# Tuning a minibinder against a helix-turn-helix regulator

The target is a helix-turn-helix transcriptional regulator from Bacillales.

Target sequence: MSWKFTVPLADDTRMKIAYALSKEEELCVCDVANITGSTIANVSHHLRTLKNMGLAKYRKEGKLVFYSLDDDHVKQLIMLAMAHQREEKAHV

Starting binder: QNESSAGQMTERQQEKLRELAKLFVKQFKESLDYEKVFKAFLYVASVMLGIDVDENEEALKRMFDEALEELKEEQ

The predicted pose of the binder on its target:
Amino acid sequence: MSWKFTVPLADDTRMKIAYALSKEEELCVCDVANITGSTIANVSHHLRTLKNMGLAKYRKEGKLVFYSLDDDHVKQLIMLAMAHQREEKAHV
Amino acid sequence: QNESSAGQMTERQQEKLRELAKLFVKQFKESLDYEKVFKAFLYVASVMLGIDVDENEEALKRMFDEALEELKEEQ
Repeated sequence: MSWKFTVPLADDTRMKIAYALSKEEELCVCDVANITGSTIANVSHHLRTLKNMGLAKYRKEGKLVFYSLDDDHVKQLIMLAMAHQREEKAHV
Repeated sequence: QNESSAGQMTERQQEKLRELAKLFVKQFKESLDYEKVFKAFLYVASVMLGIDVDENEEALKRMFDEALEELKEEQ
């Protein structure tokens, strides 16, 4: 599986997408775009990358595609990494 | 700037990644799936630190596996 991002999102946008998914059970692509302030195209691309890595899954309901992180362990790992980054800034 | 630095890891990035690897492997001990935890580690390296994980996958795997060995020896 290639990790390459040929048209890279800004690093904080990718973090915002991951964070939004870690806080909600599931989100449609448009909700993620609204929450992160990014385009639907950019969000869709990143969510598909997460799915291809086995870190996210989706379901379709009519025209809407809903993404979620693959399980609670993936959620915990993402939240742990973000908490670690905040702790480093606060104590160092 | 980020594109030119994404292909190589600085000493500070390596230190941060080793710390994250230790945190992630502690979760692995409770829950299981090496592949999923390692993939999550790679994702975080890419997203939070801007690491080019395709060019650095072998080094990142070594860091992750070393953290796992250290945890086993602490037991």

All structures and binding effects here are computed, not measured, and may be mistaken.

## Helix 3 of the binder

Binder Lys36 forms salt bridges with target Asp70 and Asp71 and rests on Val74, while binder Leu42 touches target Trp3. Does K36N/L42F make the binder less sticky toward the target?

Prediction: Yes, far less sticky. No reliable bound arrangement emerges. Losing the positive charge beside the aspartates is a plausible cause, though Phe42 could also contribute. The starting binder remains the working design.

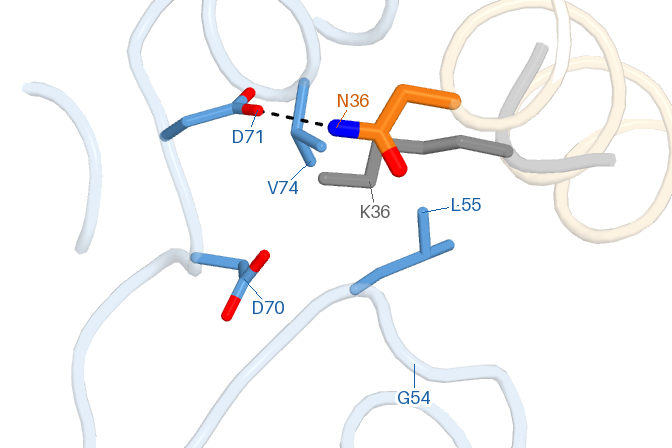
K36N near target Asp70, Asp71 and Val74, with the old side chain gray, the new one orange and target residues blue. These views use one predicted model apiece and draw its polar contacts as dashes; the discussion ignores those that don't recur across predictions.

Binder Val47 lies against target Arg14 and Met15, and binder Met48 against target Met15, Ala81 and Gln85. Does V47A/M48Q improve binding?

Prediction: Yes. Both positions keep their neighbors, and Gln48 adds hydrogen bonds to target Gln85 and the backbone of Ala81. An amide may suit this partly polar spot, but its effect cannot be separated from that of Ala47. Both substitutions enter the working design.

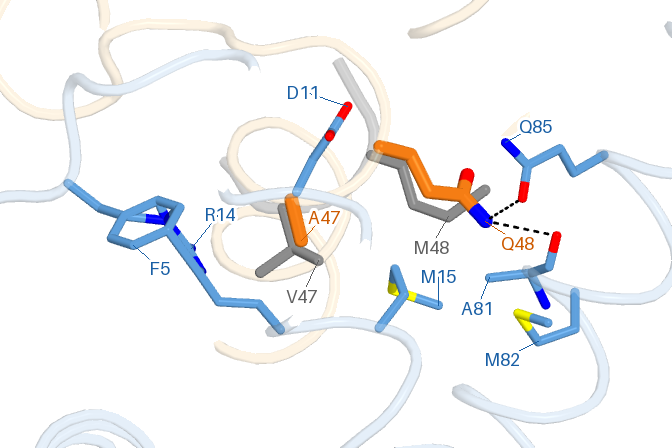
V47A/M48Q beside target Arg14, Met15, Ala81 and Gln85.

## Helix 2 and the surface around target Leu80

Binder Leu23 packs against target Leu80 and His84, while binder Leu42 now only grazes target Met53. Would L23I/L42N outcompete the working design?

Prediction: No, it would plausibly lose. Ile23 keeps the same partners and Asn42 finds none, but binder Leu20 loses target Ala81 and binder Phe24 loses target Leu80. Branching near the backbone at 23 may disturb the helix's fit, although Asn42 could share responsibility.

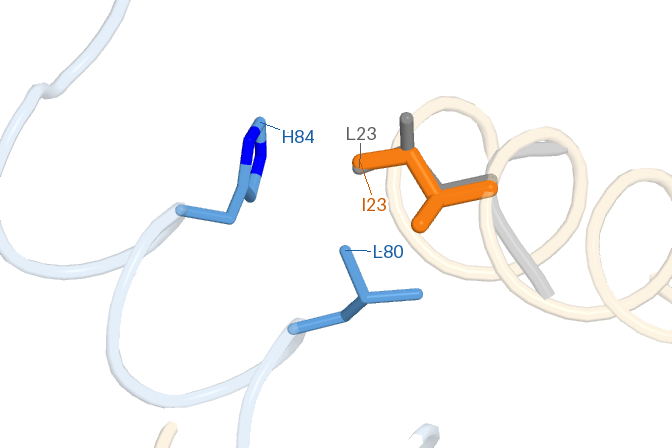
L23I beside target Leu80 and His84.

Binder Phe24 covers target Leu77, Leu80 and Ala81, and binder Leu49 has no lasting target contact. Is binding preserved, improved or reduced following F24L/L49N?

Prediction: Reduced. Leu24 falls short of target Ala81, and Asn49 stays off the interface. The binder shifts, and its Ser46 loses a hydrogen bond to target Arg14. The smaller side chain probably fills the hydrophobic patch less well, though Asn49 might affect the binder's own fold.

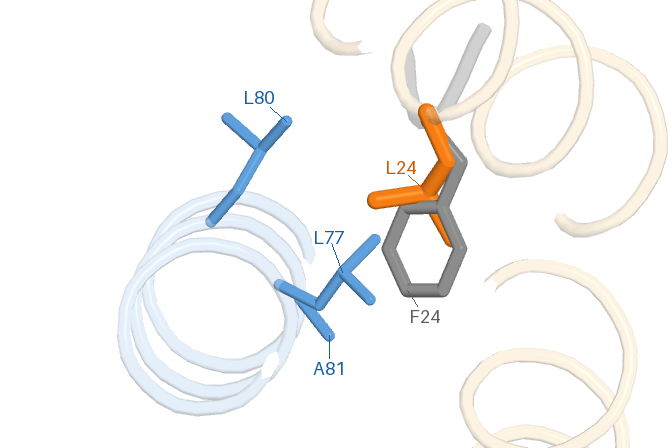
F24L against target Leu77, Leu80 and Ala81.

Binder Glu19 sits near the like-charged target Glu88, and binder Phe28 contacts target His73, Gln76 and Leu77. Would you expect E19W/F28W to help the binder engage?

Prediction: No, it should hinder engagement severely. Trp19 touches target His84, but Trp28 makes no stable contact, and binder Leu20, Leu23 and Phe24 each lose some packing. The bulky rings may unseat helix 2, with neither singled out.

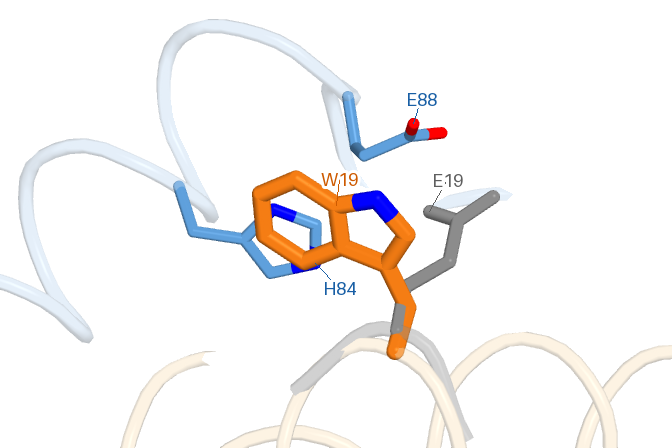
E19W near target His84 and Glu88.

L23V/D52S shortens binder Leu23, which rests on target Leu80 and His84, and replaces Asp52, a binder loop residue with no regular partner. Does it affect binding?

Prediction: It seems to: binding weakens. Val23 no longer reaches target His84, and Ser52 contacts nothing consistently. As with Ile23, binder Phe24 loses target Leu80, which points toward trouble with β-branched residues at 23 without proving it.

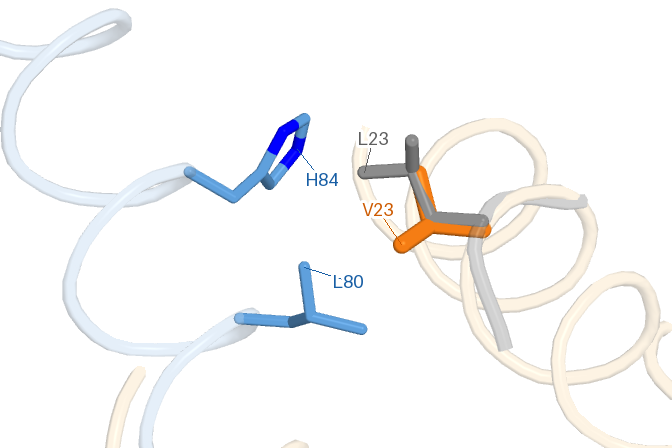
L23V beside target Leu80 and His84.

Binder Gln27 hydrogen-bonds to target Gln76. With Q27L, does the binder become less sticky?

Prediction: Yes, less sticky. Leu27 packs against target Gln76 and Leu77 but cannot make the hydrogen bond. In this design, the added nonpolar contact apparently fails to repay that loss.

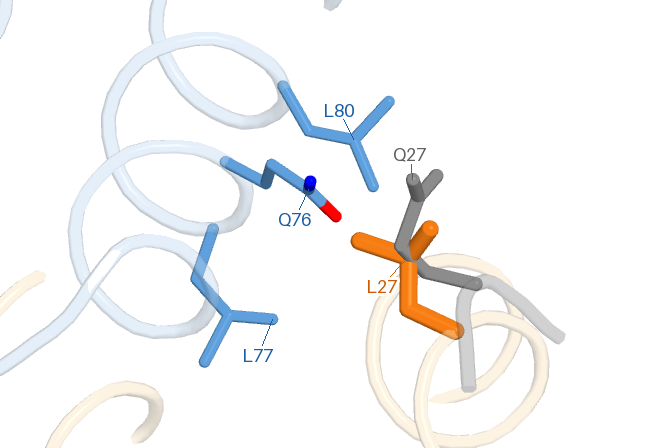
Q27L among target Gln76, Leu77 and Leu80.

## The pocket by target Leu50 and the face of helix 2

Binder Tyr43 hydrogen-bonds to the backbone of target Arg14 and packs against Arg14, Leu50, Met53 and Leu55. Does Y43F improve binding?

Prediction: Yes. Phe43 gives up the hydrogen bond, keeps the packing and also reaches target Met15, Ala18 and Ile78. Without its hydroxyl, the ring probably settles better into this largely hydrophobic pocket. Y43F joins the working design.

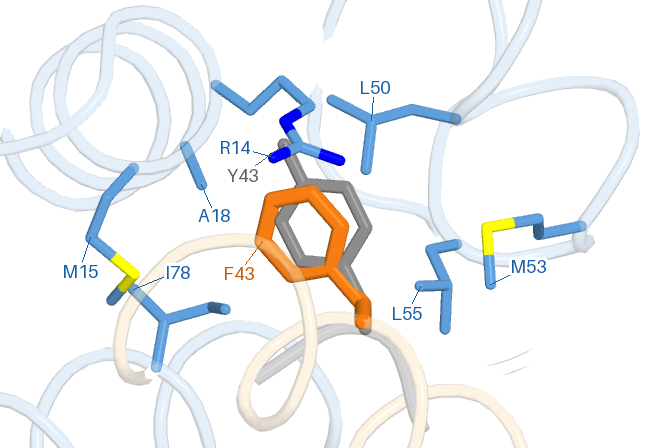
Y43F surrounded by target Arg14, Met15, Ala18, Leu50, Met53, Leu55 and Ile78.

Binder Glu19 is still close to target Glu88, and binder Gln27 bonds to target Gln76 while touching Leu80. Would E19R/Q27L outcompete the working design?

Prediction: No, it would plausibly lose. Arg19 forms a salt bridge with target Glu88, and Leu27 lies against target Gln76, Leu77 and Leu80. The missing hydrogen bond is the likelier cost, since Q27L fared worse on its own.

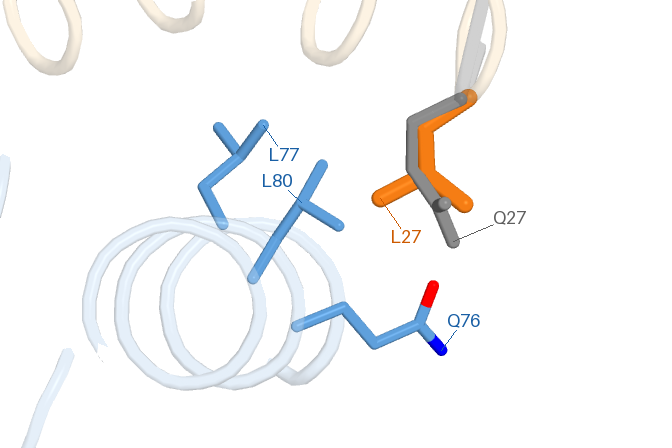
Q27L beside target Gln76, Leu77 and Leu80.

F24Q/Q27Y replaces the binder ring over target Leu77, Leu80 and Ala81, along with the amide bonded to target Gln76. Is binding preserved, improved or reduced?

Prediction: Greatly reduced. Gln24 retains only target Leu77, while Tyr27 packs against target Gln76, Leu77 and Leu80 without a hydrogen bond. A polar group on the hydrophobic patch is probably costly, though the tyrosine may add to the damage.

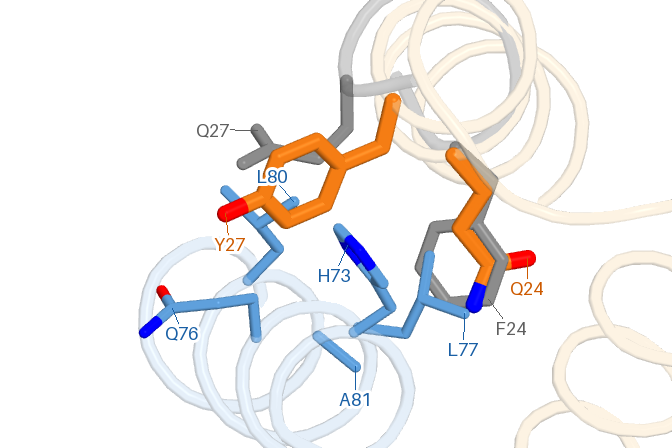
F24Q/Q27Y near target Gln76, Leu77, Leu80 and Ala81.

Binder Lys16 now makes only glancing contact with target Glu88, and binder Val37 rests on target Leu77. Would you expect K16Y/V37T to help engagement?

Prediction: Yes, it should help. Tyr16 spreads across target Val7, Leu9, His84, Gln85 and Glu88, and its backbone hydrogen-bonds to His84. Thr37, shaped much like valine, keeps target Leu77 and adds a hydrogen bond to His73. Either gain could matter, and together they apparently outweigh binder Gln48 losing its bond to target Gln85. Both are carried forward.

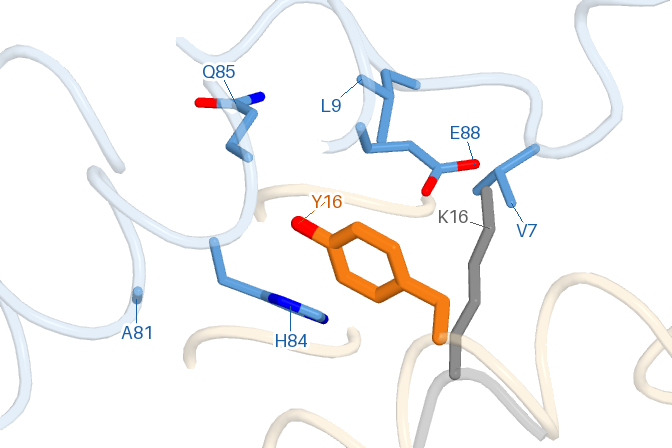
K16Y among target Val7, Leu9, His84, Gln85 and Glu88.

## Helix 3 and the loop leading into it

Binder Ala40 touches target Leu77. Does A40I affect binding?

Prediction: It doesn't appear to. Ile40 also reaches target Leu55 and Val74, so there seems to be room for it, but the contacts leave the lack of benefit unexplained. The working design keeps alanine.

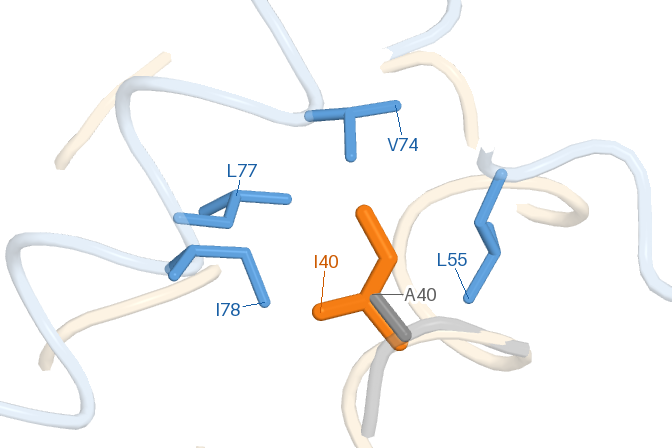
A40I near target Leu55, Val74 and Leu77.

Binder Lys36 pairs with target Asp70 and Asp71 and packs against Asp71 and Val74. Does K36Y leave the binder less sticky?

Prediction: Yes, less sticky. Tyr36 lies against the aspartates and hydrogen-bonds to Asp70, but the salt bridges and the Val74 contact disappear. Together with the Asn36 variant, this suggests that the acidic patch favors a positive charge.

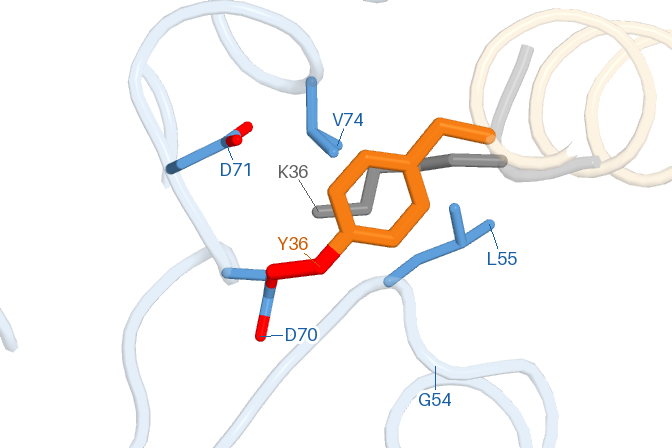
K36Y beside target Asp70, Asp71 and Val74.

Binder Glu30 sits in a loop, without sustained target contact. Does E30K improve binding?

Prediction: No, it is roughly neutral. Lys30 finds no partner either, so the charge reversal is probably too remote to matter. It is not retained.

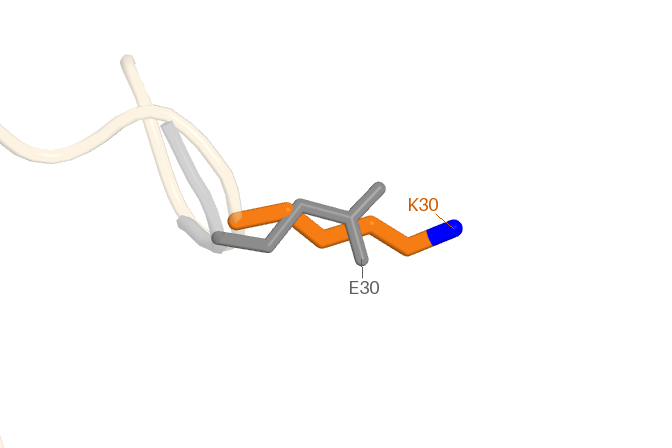
E30K, with no target residue close enough to draw.

Binder Gln27 bonds to target Gln76 and touches Leu80, while binder Lys39 just brushes target Met53 and Leu55. Would Q27L/K39R outcompete the working design?

Prediction: Plausibly not; they look evenly matched. Leu27 packs against target Gln76 and Leu80, and Arg39 rests on target Met53 and hydrogen-bonds to its backbone. That bond may offset the one lost at 27, or the current design may simply tolerate leucine better. Neither substitution is kept.

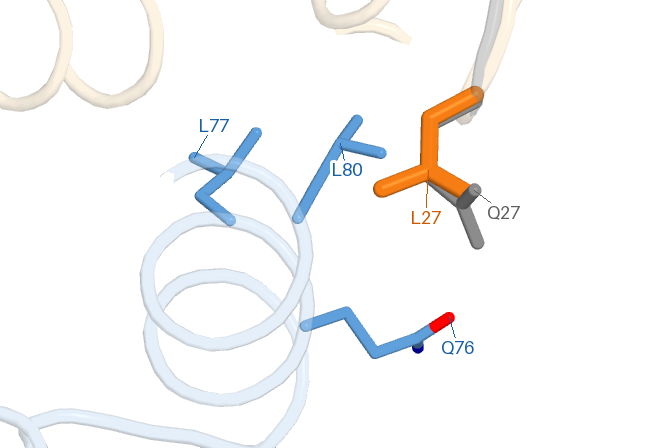
Q27L near target Gln76, Leu77 and Leu80.

## The polar edge around target His84

Binder Leu23 now touches only target His84, and binder Gln27 still bonds to target Gln76. Is binding preserved, improved or reduced following L23K/Q27L?

Prediction: Preserved. Lys23 packs against target Leu80 and His84, hydrogen-bonds to His84 and forms a salt bridge with Glu87. These gains may balance Leu27's missing hydrogen bond and the loss of binder Thr37's bond to target His73. The working design is unchanged.

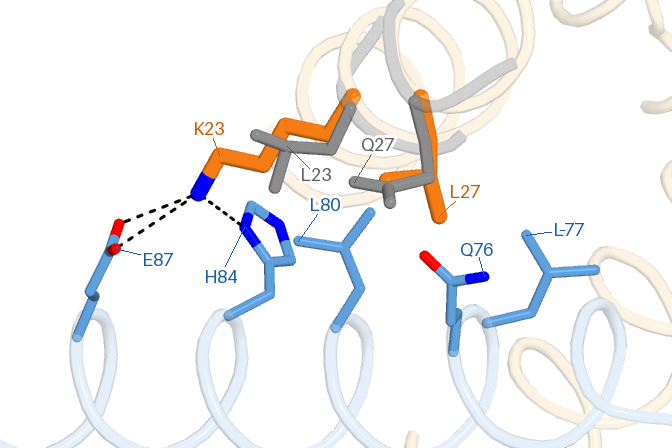
L23K/Q27L along target Gln76, Leu80, His84 and Glu87.

Binder Glu19 is at most in light contact with target His84. Would you expect E19R to help engagement?

Prediction: No, engagement seems unaffected. Arg19 again forms a salt bridge with target Glu88, but an ion pair at the edge may gain little when it competes with water. Glu19 stays.

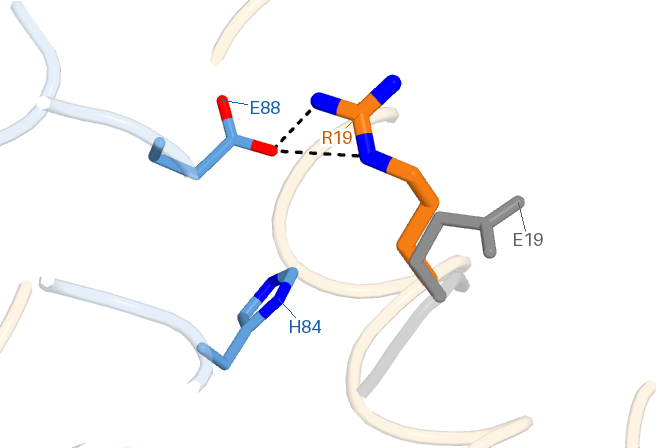
E19R near target His84 and Glu88.

## What the target favors

The best design carries K16Y/V37T/Y43F/V47A/M48Q. It is predicted to bind far better than the starting binder, with a confidently modelled interface.

Final binder: QNESSAGQMTERQQEYLRELAKLFVKQFKESLDYEKTFKAFLFVASAQLGIDVDENEEALKRMFDEALEELKEEQ

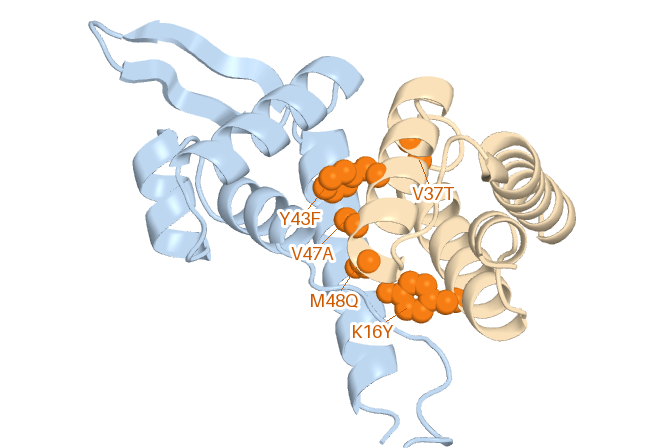
The final complex, with the target pale blue, the binder pale orange and side chains that differ from the start as orange spheres.

The predictions favor a hydrophobic center, with binder Phe43 in the pocket lined by target Leu50, Met53, Leu55 and Ile78, and binder Phe24 over target Leu77, Leu80 and Ala81. Binder Leu20, Phe28 and Val44 extend that packing. Around it, they favor a positive residue at binder position 36 facing target Asp70 and Asp71, and an amide at 27 for target Gln76, although Leu27 is tolerated in some combinations. Binder Ser46 holds target Arg14 through hydrogen bonds.

Two further gains are supported only as pairs: an aromatic Tyr16 with the hydroxyl-bearing Thr37, and a small Ala47 with the polar Gln48.

The predictions argue against removing the charge at 36 or restoring the hydroxyl at 43. Less firmly, since these came with other substitutions, they disfavor smaller or polar residues at 24, β-branching at 23 and tryptophans at 19 and 28. Extra bulk at 40 or a salt bridge from 19 brings no predicted gain, so a new contact does not by itself make a better design.